The binder, a nanobody (VHH), covered a largely helical surface near the C-terminal end of a putative pre-16S rRNA nuclease from the Terrabacteria group, possibly a single domain of that protein. This surface mixed aliphatic side chains with polar and charged ones and extended to a short stretch of strand.

Target sequence: MIYLGLDLGSKTLGISISDRTSTIATSLDVIRYKDYDDLLESLSKIVIERKVDSFVLGNPINLDGSLSKRSEETFKFKKLLEEKFSKDVYMQDERLSTVEAERILISNDTKRKNRKKVIDKVAATIILQGYLDRSNNEK

Starting design: QVQLVESGGGLVQAGGSLRLSCAASGFTFPIYAAYWYRQAPGKEREWVAAIFLNGSITEYADSVKGRFTISRDNAKNTVYLQMNSLKPEDTAVYYCYVISDNPYWGQGTQVTVSA

Co-folded model of the target and the binder:
């Protein structure tokens, strides 16, 4: 089963993909988007080309495990994915504060934009890897 | 050149302890997440533990909770797995896996726990 891992930002979507054994996540792309219609069209091409079976969408929870204000927008995106692709979308509750803190530091240093692109990919990969590990542990 | 080198494996009696190390060199980006996996003969590779950039966020497989502790030393760019109260079912090759600018695997270190 091939999963697509997603890290939804305000202007970007970080994308990762699993292997066919659903064991290892790897970075795939970071898409810059204007609106969700533009984003869903870009995703449609990936879903078809890579024969994606399901999605894993990061849920940006607070360090203490409470829901963040961004979670509402993320659940809205979950519904759009389900409607567009008719595929299961699993939420991965992540304490991404470490990765988010690094992302903020890199963003404030505009001369390190190559590093920012890497961290955006890494976030999606960490989200998907966490889901795969938990899923395989429960077997 | 990027390298991950595991060490600290070996033969130990049940109830004993081992400390595995995964030394990273040649990285120009931080290790954002690090993991230990293990593979017993004839079995699929399974996740053991995870640690994230600041070192305070850790996760464990149910089979090792309370016995194993993952840690990291950012100054040495090294990830550790302290394994206590070892059981014969912990016998496996243990692999270090890190996510930095790309994912990277170590070559593995053998842990053998005798009754």
């Amino acid at each position: 089963m091939i999963y697509l891992g997603l890290d939804l930002g305000s202007k970007t979507l970080g994308i990762s993909i699993s292997d066919r054994t659903s064991t290892i996540a790897t970075s795939l792309d970071v898409i810059r988007y204007k609106d969700y219609d533009d984003l869903l069209e870009s995703l449609s091409k990936i879903v078809i080309e890579r024969k994606v079976d399901s999605f894993v969408l990061g849920n940006p929870i607070n360090l203490d495990g409470s829901l963040s204000k961004r979670s509402e927008e993320t659940f809205k995106f979950k519904k759009l994915l389900e409607e567009k692709f008719s595929k299961d979308v699993y939420m991965q509750d992540e304490r991404l504060s470490t990765v988010e803190a690094e992302r903020i530091l890199i963003s404030n240093d505009t001369k390190r934009k190559n590093r920012k692109k890497v961290i955006d990919k890494v976030a999606a990969t960490i989200i998907l890897q966490g889901y795969l590990d938990r899923s395989n542990n429960e077997k | 050149q990027v390298q991950l080198v595991e060490s600290g494996g070996g033969l130990v009696q049940a109830g004993g302890s081992l400390r595995l190390s995964c030394a990273a060199s040649g990285f120009t980006f931080p290790i954002y997440a690090a993991y230990w996996y293990r593979q017993a003969p004839g079995k699929e590779r399974e996740w053991v533990a995870a640690i994230f950039l600041n070192g305070s966020i850790t996760e464990y497989a149910d089979s090792v909770k309370g016995r194993f502790t993952i840690s990291r030393d950012n100054a040495k760019n090294t990830v550790y797995l302290q394994m206590n109260s070892l059981k014969p079912e912990d016998t496996a090759v243990y692999y270090c896996y890190v996510i930095s600018d790309n994912p990277y695997w170590g070559q593995g270190t053998q842990v053998t726990v005798s009754a």

All structures and outcomes were computed, so they reflect how a prediction saw each interface and not any experimental measurement. Residues are numbered sequentially along each chain, not by an antibody scheme. Every mutation was made in the binder, and each variant was compared with its parent, the best design up to that point.

In the starting design, binder CDR1 residues F29, P30, Y32 and A33 lay along target residues including R115, V118, V122 and I126, with F52 and L53 of CDR2 and I99 of CDR3 alongside. Binder Y35, Y37 and W47 faced target Q129, D133 and N137, while binder Y97 and W105 reached target A25 and I24 in the strand.

With I99T in CDR3, the modelled interface deteriorated. The isoleucine had rested against target V122 and I126, and the variant could not be placed reliably on the target. Threonine is also branched but is smaller and polar, which probably suited these aliphatic neighbours poorly.

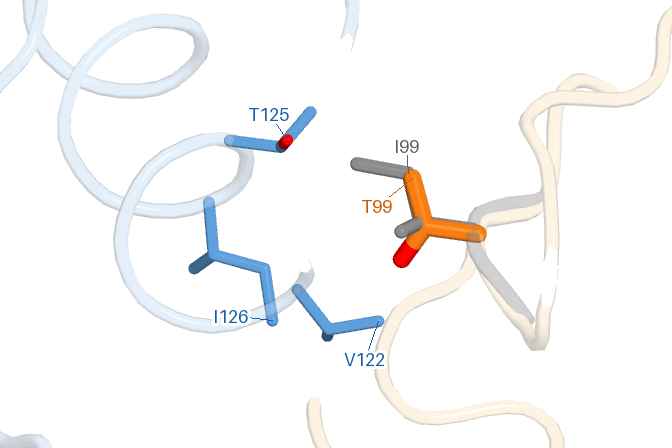
I99T laid onto the parent's pose near target V122, T125 and I126, with the old side chain gray, the new one orange and target residues blue. Only one of the repeated predictions is pictured each time, with dashes for its possible hydrogen bonds; the description keeps to bonds found in a majority of the models.

F29Y in CDR1 and F52Y in CDR2 together improved the modelled interface greatly, and this variant became the parent. Binder Y29 stayed on target V118 but left R115, while binder Y52 kept target I126 and added T98. Both mutations preserved a ring for nonpolar contact and added a hydroxyl, although their separate contributions could not be distinguished here.

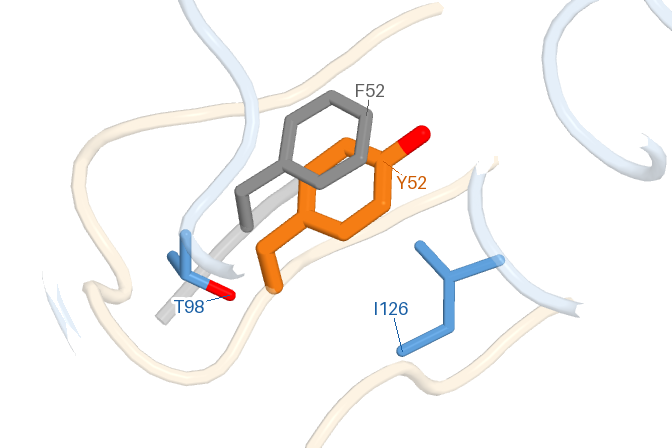
F52Y with target T98 and I126.

The modelled interface deteriorated sharply with Y35H in CDR1. The tyrosine had lain against target Q129, whereas the histidine variant had no dependable binding position. The smaller, more polar ring may have been unable to fill the same space.

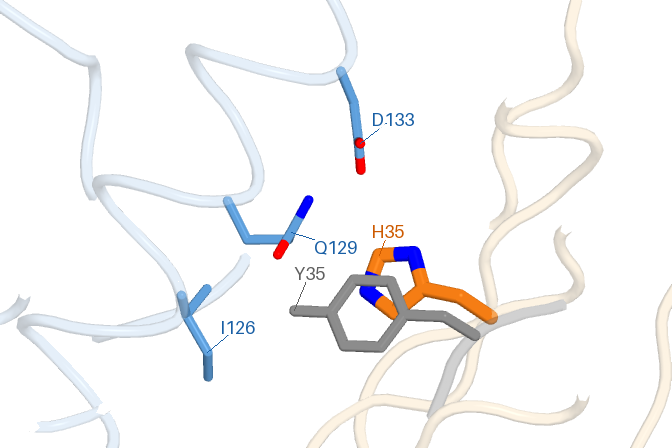
Y35H with target I126, Q129 and D133.

Combining Y32S and Y35W, both in CDR1, also caused a large deterioration. In the parent, binder Y32 had contacted target V118 and I119, and binder Y35 had met target Q129. The prediction settled on no convincing arrangement for the variant. Loss of a ring at position 32, extra bulk at position 35, or both could have been responsible.

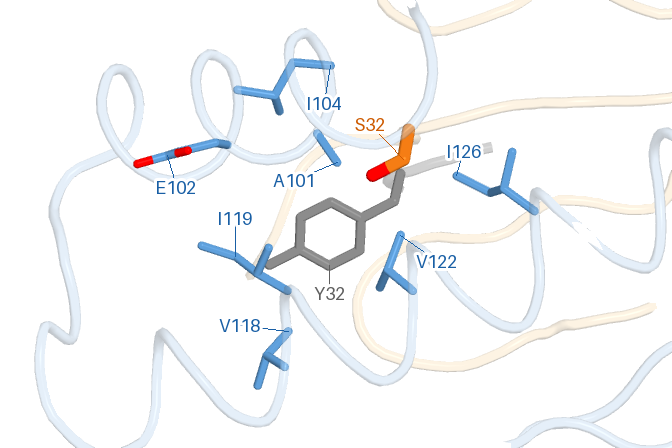
Y32S with surrounding target residues, including V118, I119 and V122.

P30W in CDR1 with L53K in CDR2 made the modelled interface much worse. Binder position 30 moved from target R115 to R103. Binder L53 had rested on target T98 and E102, but the lysine only grazed R95, L96 and T98. The binder shifted, and new contacts, such as its Y29 with target T110, came with losses for its Y32 and Y52. Either the bulky indole or the new charge may have displaced the loops.

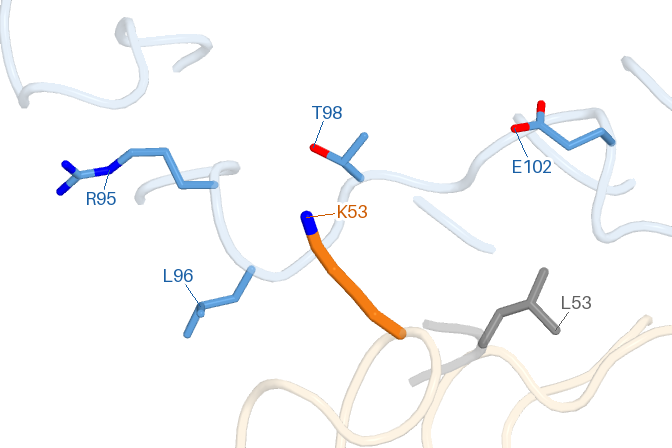
L53K with target R95, L96, T98 and E102.

D101E in CDR3 improved the modelled interface and was carried forward. The aspartate had formed a backbone hydrogen bond with target K121, while the glutamate only brushed target V118, K121 and V122. Elsewhere, binder Y97 gained contact with target I24. The longer side chain kept the negative charge near a lysine, but its own contacts did not explain the gain.

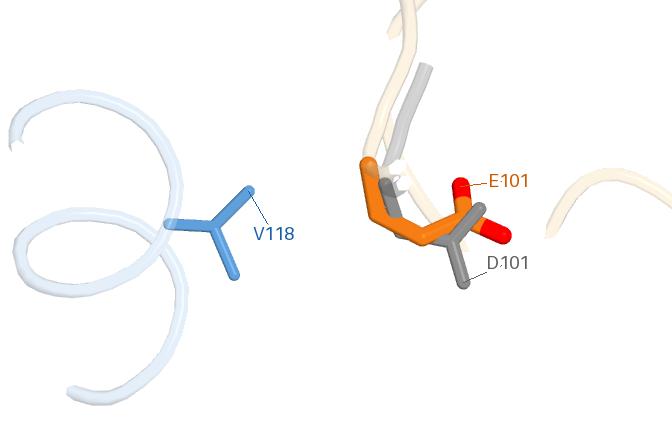
D101E with target V118.

Y35F led to a severe deterioration of the modelled interface. Where the tyrosine had met target Q129, removing just its hydroxyl left the binder's placement uncertain. Together with the histidine result, this suggested that both the ring's reach and its polar tip mattered, although no hydrogen bond had been identified for binder Y35.

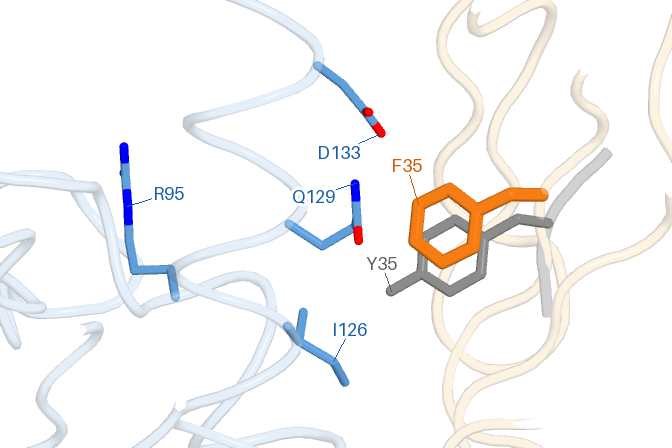
Y35F with target R95, I126, Q129 and D133.

With Y32F, the modelled interface improved, giving a new parent. The tyrosine had contacted target I106, V118, I119 and V122. After a shift in pose, the phenylalanine kept V118 and V122 and reached target L96, A101 and L105. Binder P30 gained target I104 and L105, and binder L53 gained target L96 while leaving E102. Without a hydroxyl to accommodate, the ring could probably settle more easily into this nonpolar patch.

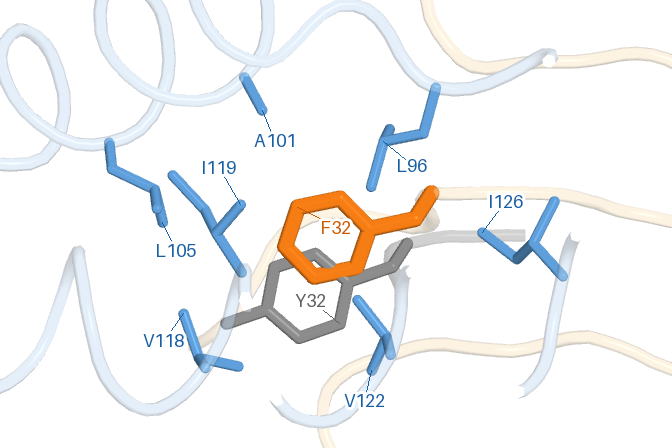
Y32F with target L96, A101, L105, V118, I119, V122 and I126.

The modelled interface deteriorated markedly with F32L. In place of the ring's close fit among target L96, A101, L105, V118 and V122, leucine made only glancing contact with L96, I104, V118, V122 and I126. New contacts from binder T28, Y29 and P30 to target N108 or T110 did not compensate. Hydrophobicity alone appeared insufficient without the ring's size and flat shape.

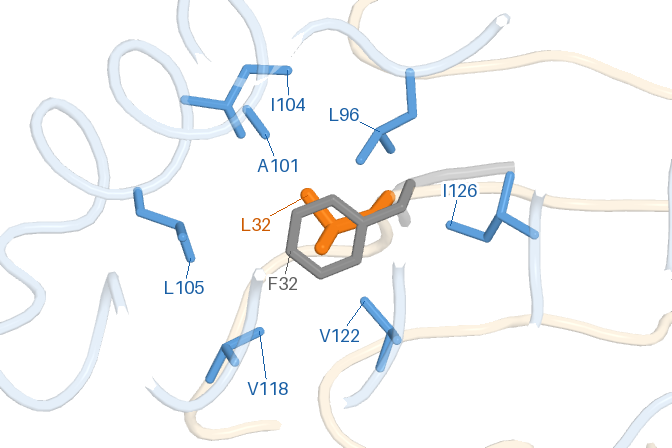
F32L with target L96, A101, I104, L105, V118, V122 and I126.

A variant carrying Y52W and L53I in CDR2 showed a large deterioration of the modelled interface. The tryptophan kept target I126 but lost R95, and the isoleucine kept target I104 but lost L96, E100 and A101. The salt bridge from binder E59 to target R95 also disappeared, as did a hydrogen bond from binder D62 to target N137. Although binder Y97 gained target Q129, the pair appeared to have loosened the fit of CDR2.

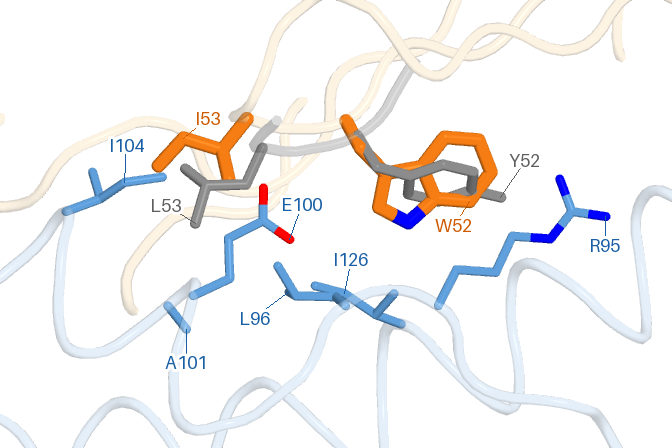
Y52W and L53I with target R95, L96, E100, A101, I104 and I126.

F32Y and Y52F, which restored the starting residues at both positions, made the modelled interface far poorer. The pose shifted, and binder Y32 touched only target I119 and V122, while binder F52 retained target I126 without R95. Binder P30 and L53 lost the contacts they had gained with Y32F. This was consistent with a hydroxyl being unwelcome at position 32, though Y52F may also have contributed.

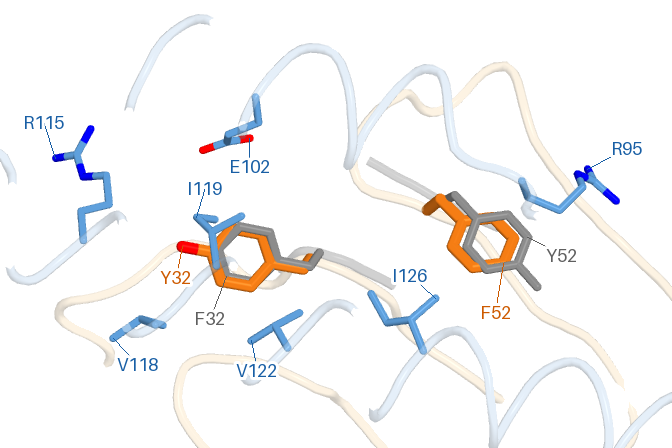
F32Y and Y52F with target residues including R95, I119, V122 and I126.

With Y29W in CDR1 and Y97F in CDR3, the modelled interface deteriorated substantially. The tryptophan kept target V118 and added R112, while binder position 97 exchanged target I24 for Q129. Binder P30 lost target L105, and binder F32 lost target L96 and V118. The larger ring may have pulled CDR1 out of the nonpolar patch, but the effect of Y97F was not separated from it.

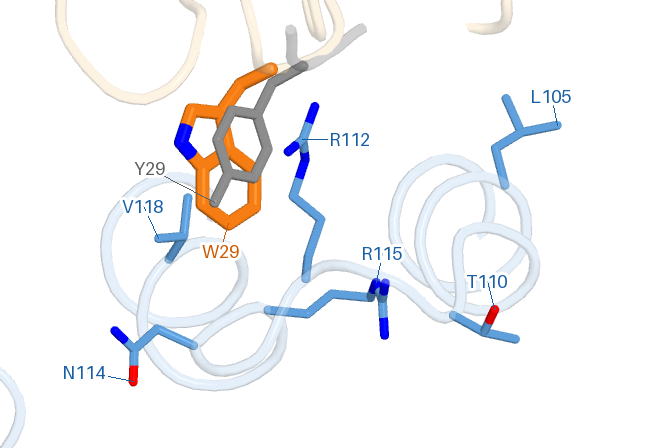
Y29W with target L105, T110, R112, N114, R115 and V118.

Y29R together with Y35N produced a steep deterioration. The two tyrosines had contacted target V118 and Q129, respectively, and without them no trustworthy complex was predicted. Arginine brought positive charge toward a basic stretch of the target, and asparagine lacked tyrosine's reach, so either could have been at fault.

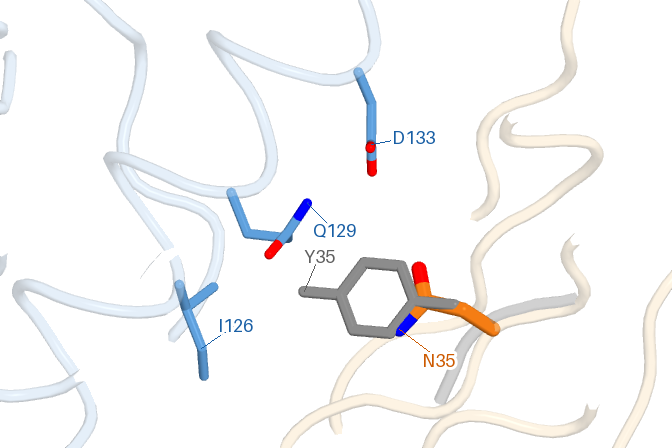
Y35N laid onto the parent's pose, with target I126, Q129 and D133.

L53I alone left the modelled interface essentially unchanged, and the parent was retained. Like leucine, isoleucine lay against target L96, E100, A101 and I104. The site thus tolerated a change in branching, which pointed to Y52W, alone or through the combination, as the cause of the earlier CDR2 deterioration.

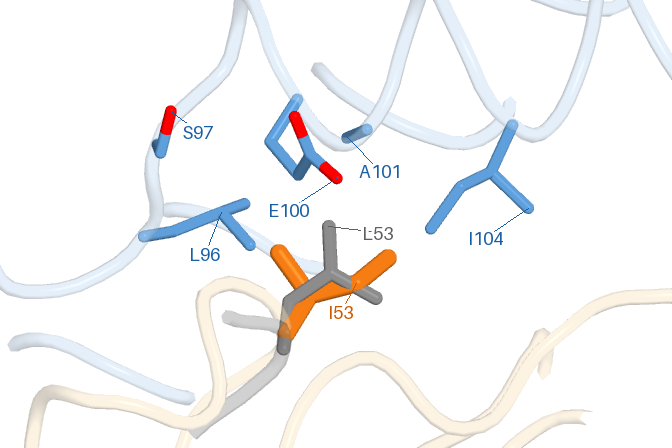
L53I with target L96, S97, E100, A101 and I104.

When F32R accompanied L53I, the modelled interface deteriorated heavily. Binder F32 and L53 had shared the patch around target L96 and A101, but the variant could not be positioned with any certainty. Because L53I had been neutral alone, the likely cause was a charged arginine replacing the ring among nonpolar side chains.

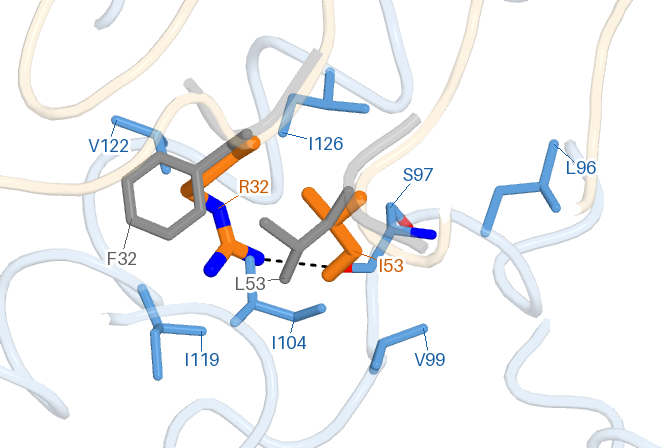
F32R and L53I with target residues including L96, I104, V122 and I126.

I99L resulted in a much poorer modelled interface. The leucine contacted target T125 instead of V122 and I126, and binder L53 lost target A101. As with F32L, binder residues 28 to 30 gained contacts with target N108 and T110, to no net benefit. Taken with I99T, this suggested that the position needed both isoleucine's shape and its nonpolar character.

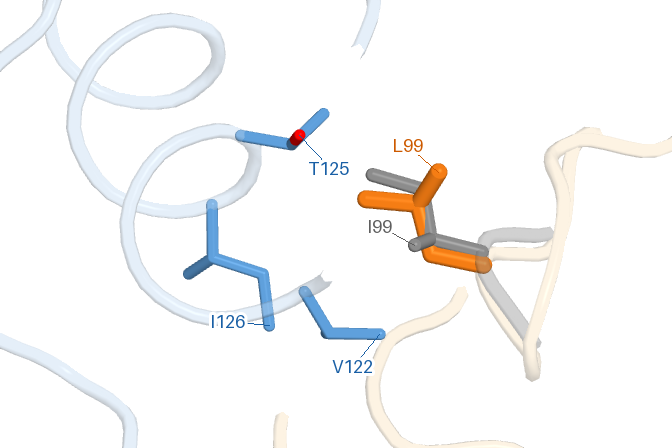
I99L with target V122, T125 and I126.

With Y29F, the modelled interface deteriorated considerably. Both rings rested on target V118, so the contacts did not account for the difference. The result nevertheless implied that the hydroxyl at binder position 29 mattered in this parent.

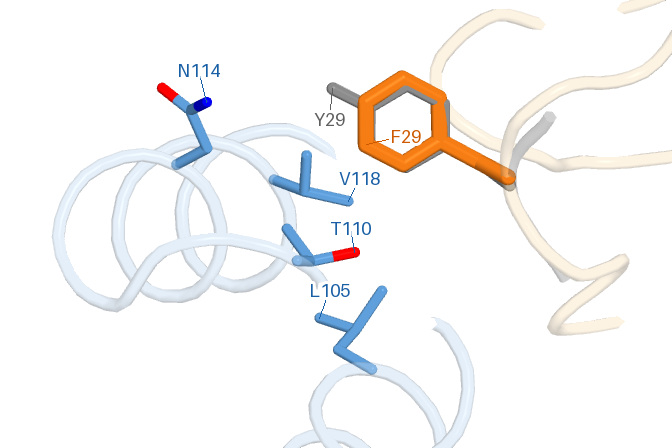
Y29F with target L105, T110, N114 and V118.

The best design overall carried F29Y, Y32F, F52Y and D101E. Its interface was predicted with confidence and was greatly improved over that of the starting design. In this model, binder E101 made a backbone hydrogen bond with target K121, which binder N102 also hydrogen-bonded.

Final design: QVQLVESGGGLVQAGGSLRLSCAASGFTYPIFAAYWYRQAPGKEREWVAAIYLNGSITEYADSVKGRFTISRDNAKNTVYLQMNSLKPEDTAVYYCYVISENPYWGQGTQVTVSA

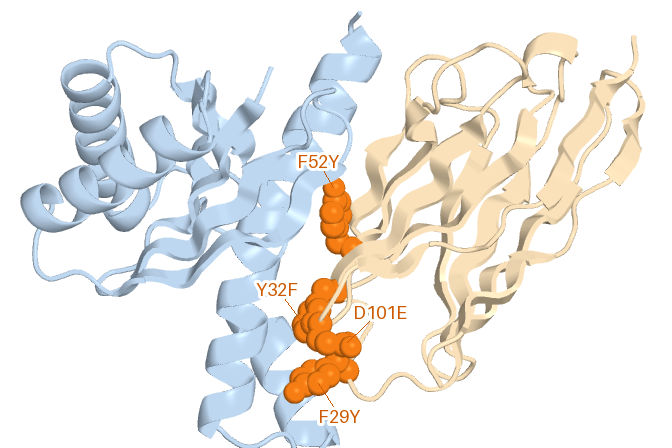
The final complex, with the target pale blue, the binder pale orange and side chains differing from the start as orange spheres.

Overall, the predictions favored a closely fitted nonpolar centre. Binder position 32 did best with phenylalanine among target L96, A101, L105, V118 and V122, and position 99 with isoleucine against target V122 and I126. Binder P30 and either leucine or isoleucine at position 53 covered the adjoining surface around target I104.

Around this centre, they favored tyrosine at binder position 29 beside target V118, at position 35 beside target Q129 and, on evidence from paired mutations only, at position 52 beside target R95 and I126. Glutamate was preferred to aspartate at binder position 101. Binder Y37 hydrogen-bonded to target Q129 and D133, binder E59 paired with target R95, and binder W47 and D62 met target N137, although these positions were never varied.

The predictions argued against removing the hydroxyl from binder Y29 or Y35, replacing Y35 with histidine, putting tyrosine, leucine or a charge at position 32, and changing I99 to threonine or leucine. Tryptophan appeared only in paired mutations, all of which deteriorated. On this surface, preserving the fit of the nonpolar centre appeared to matter more than adding contacts at its edge.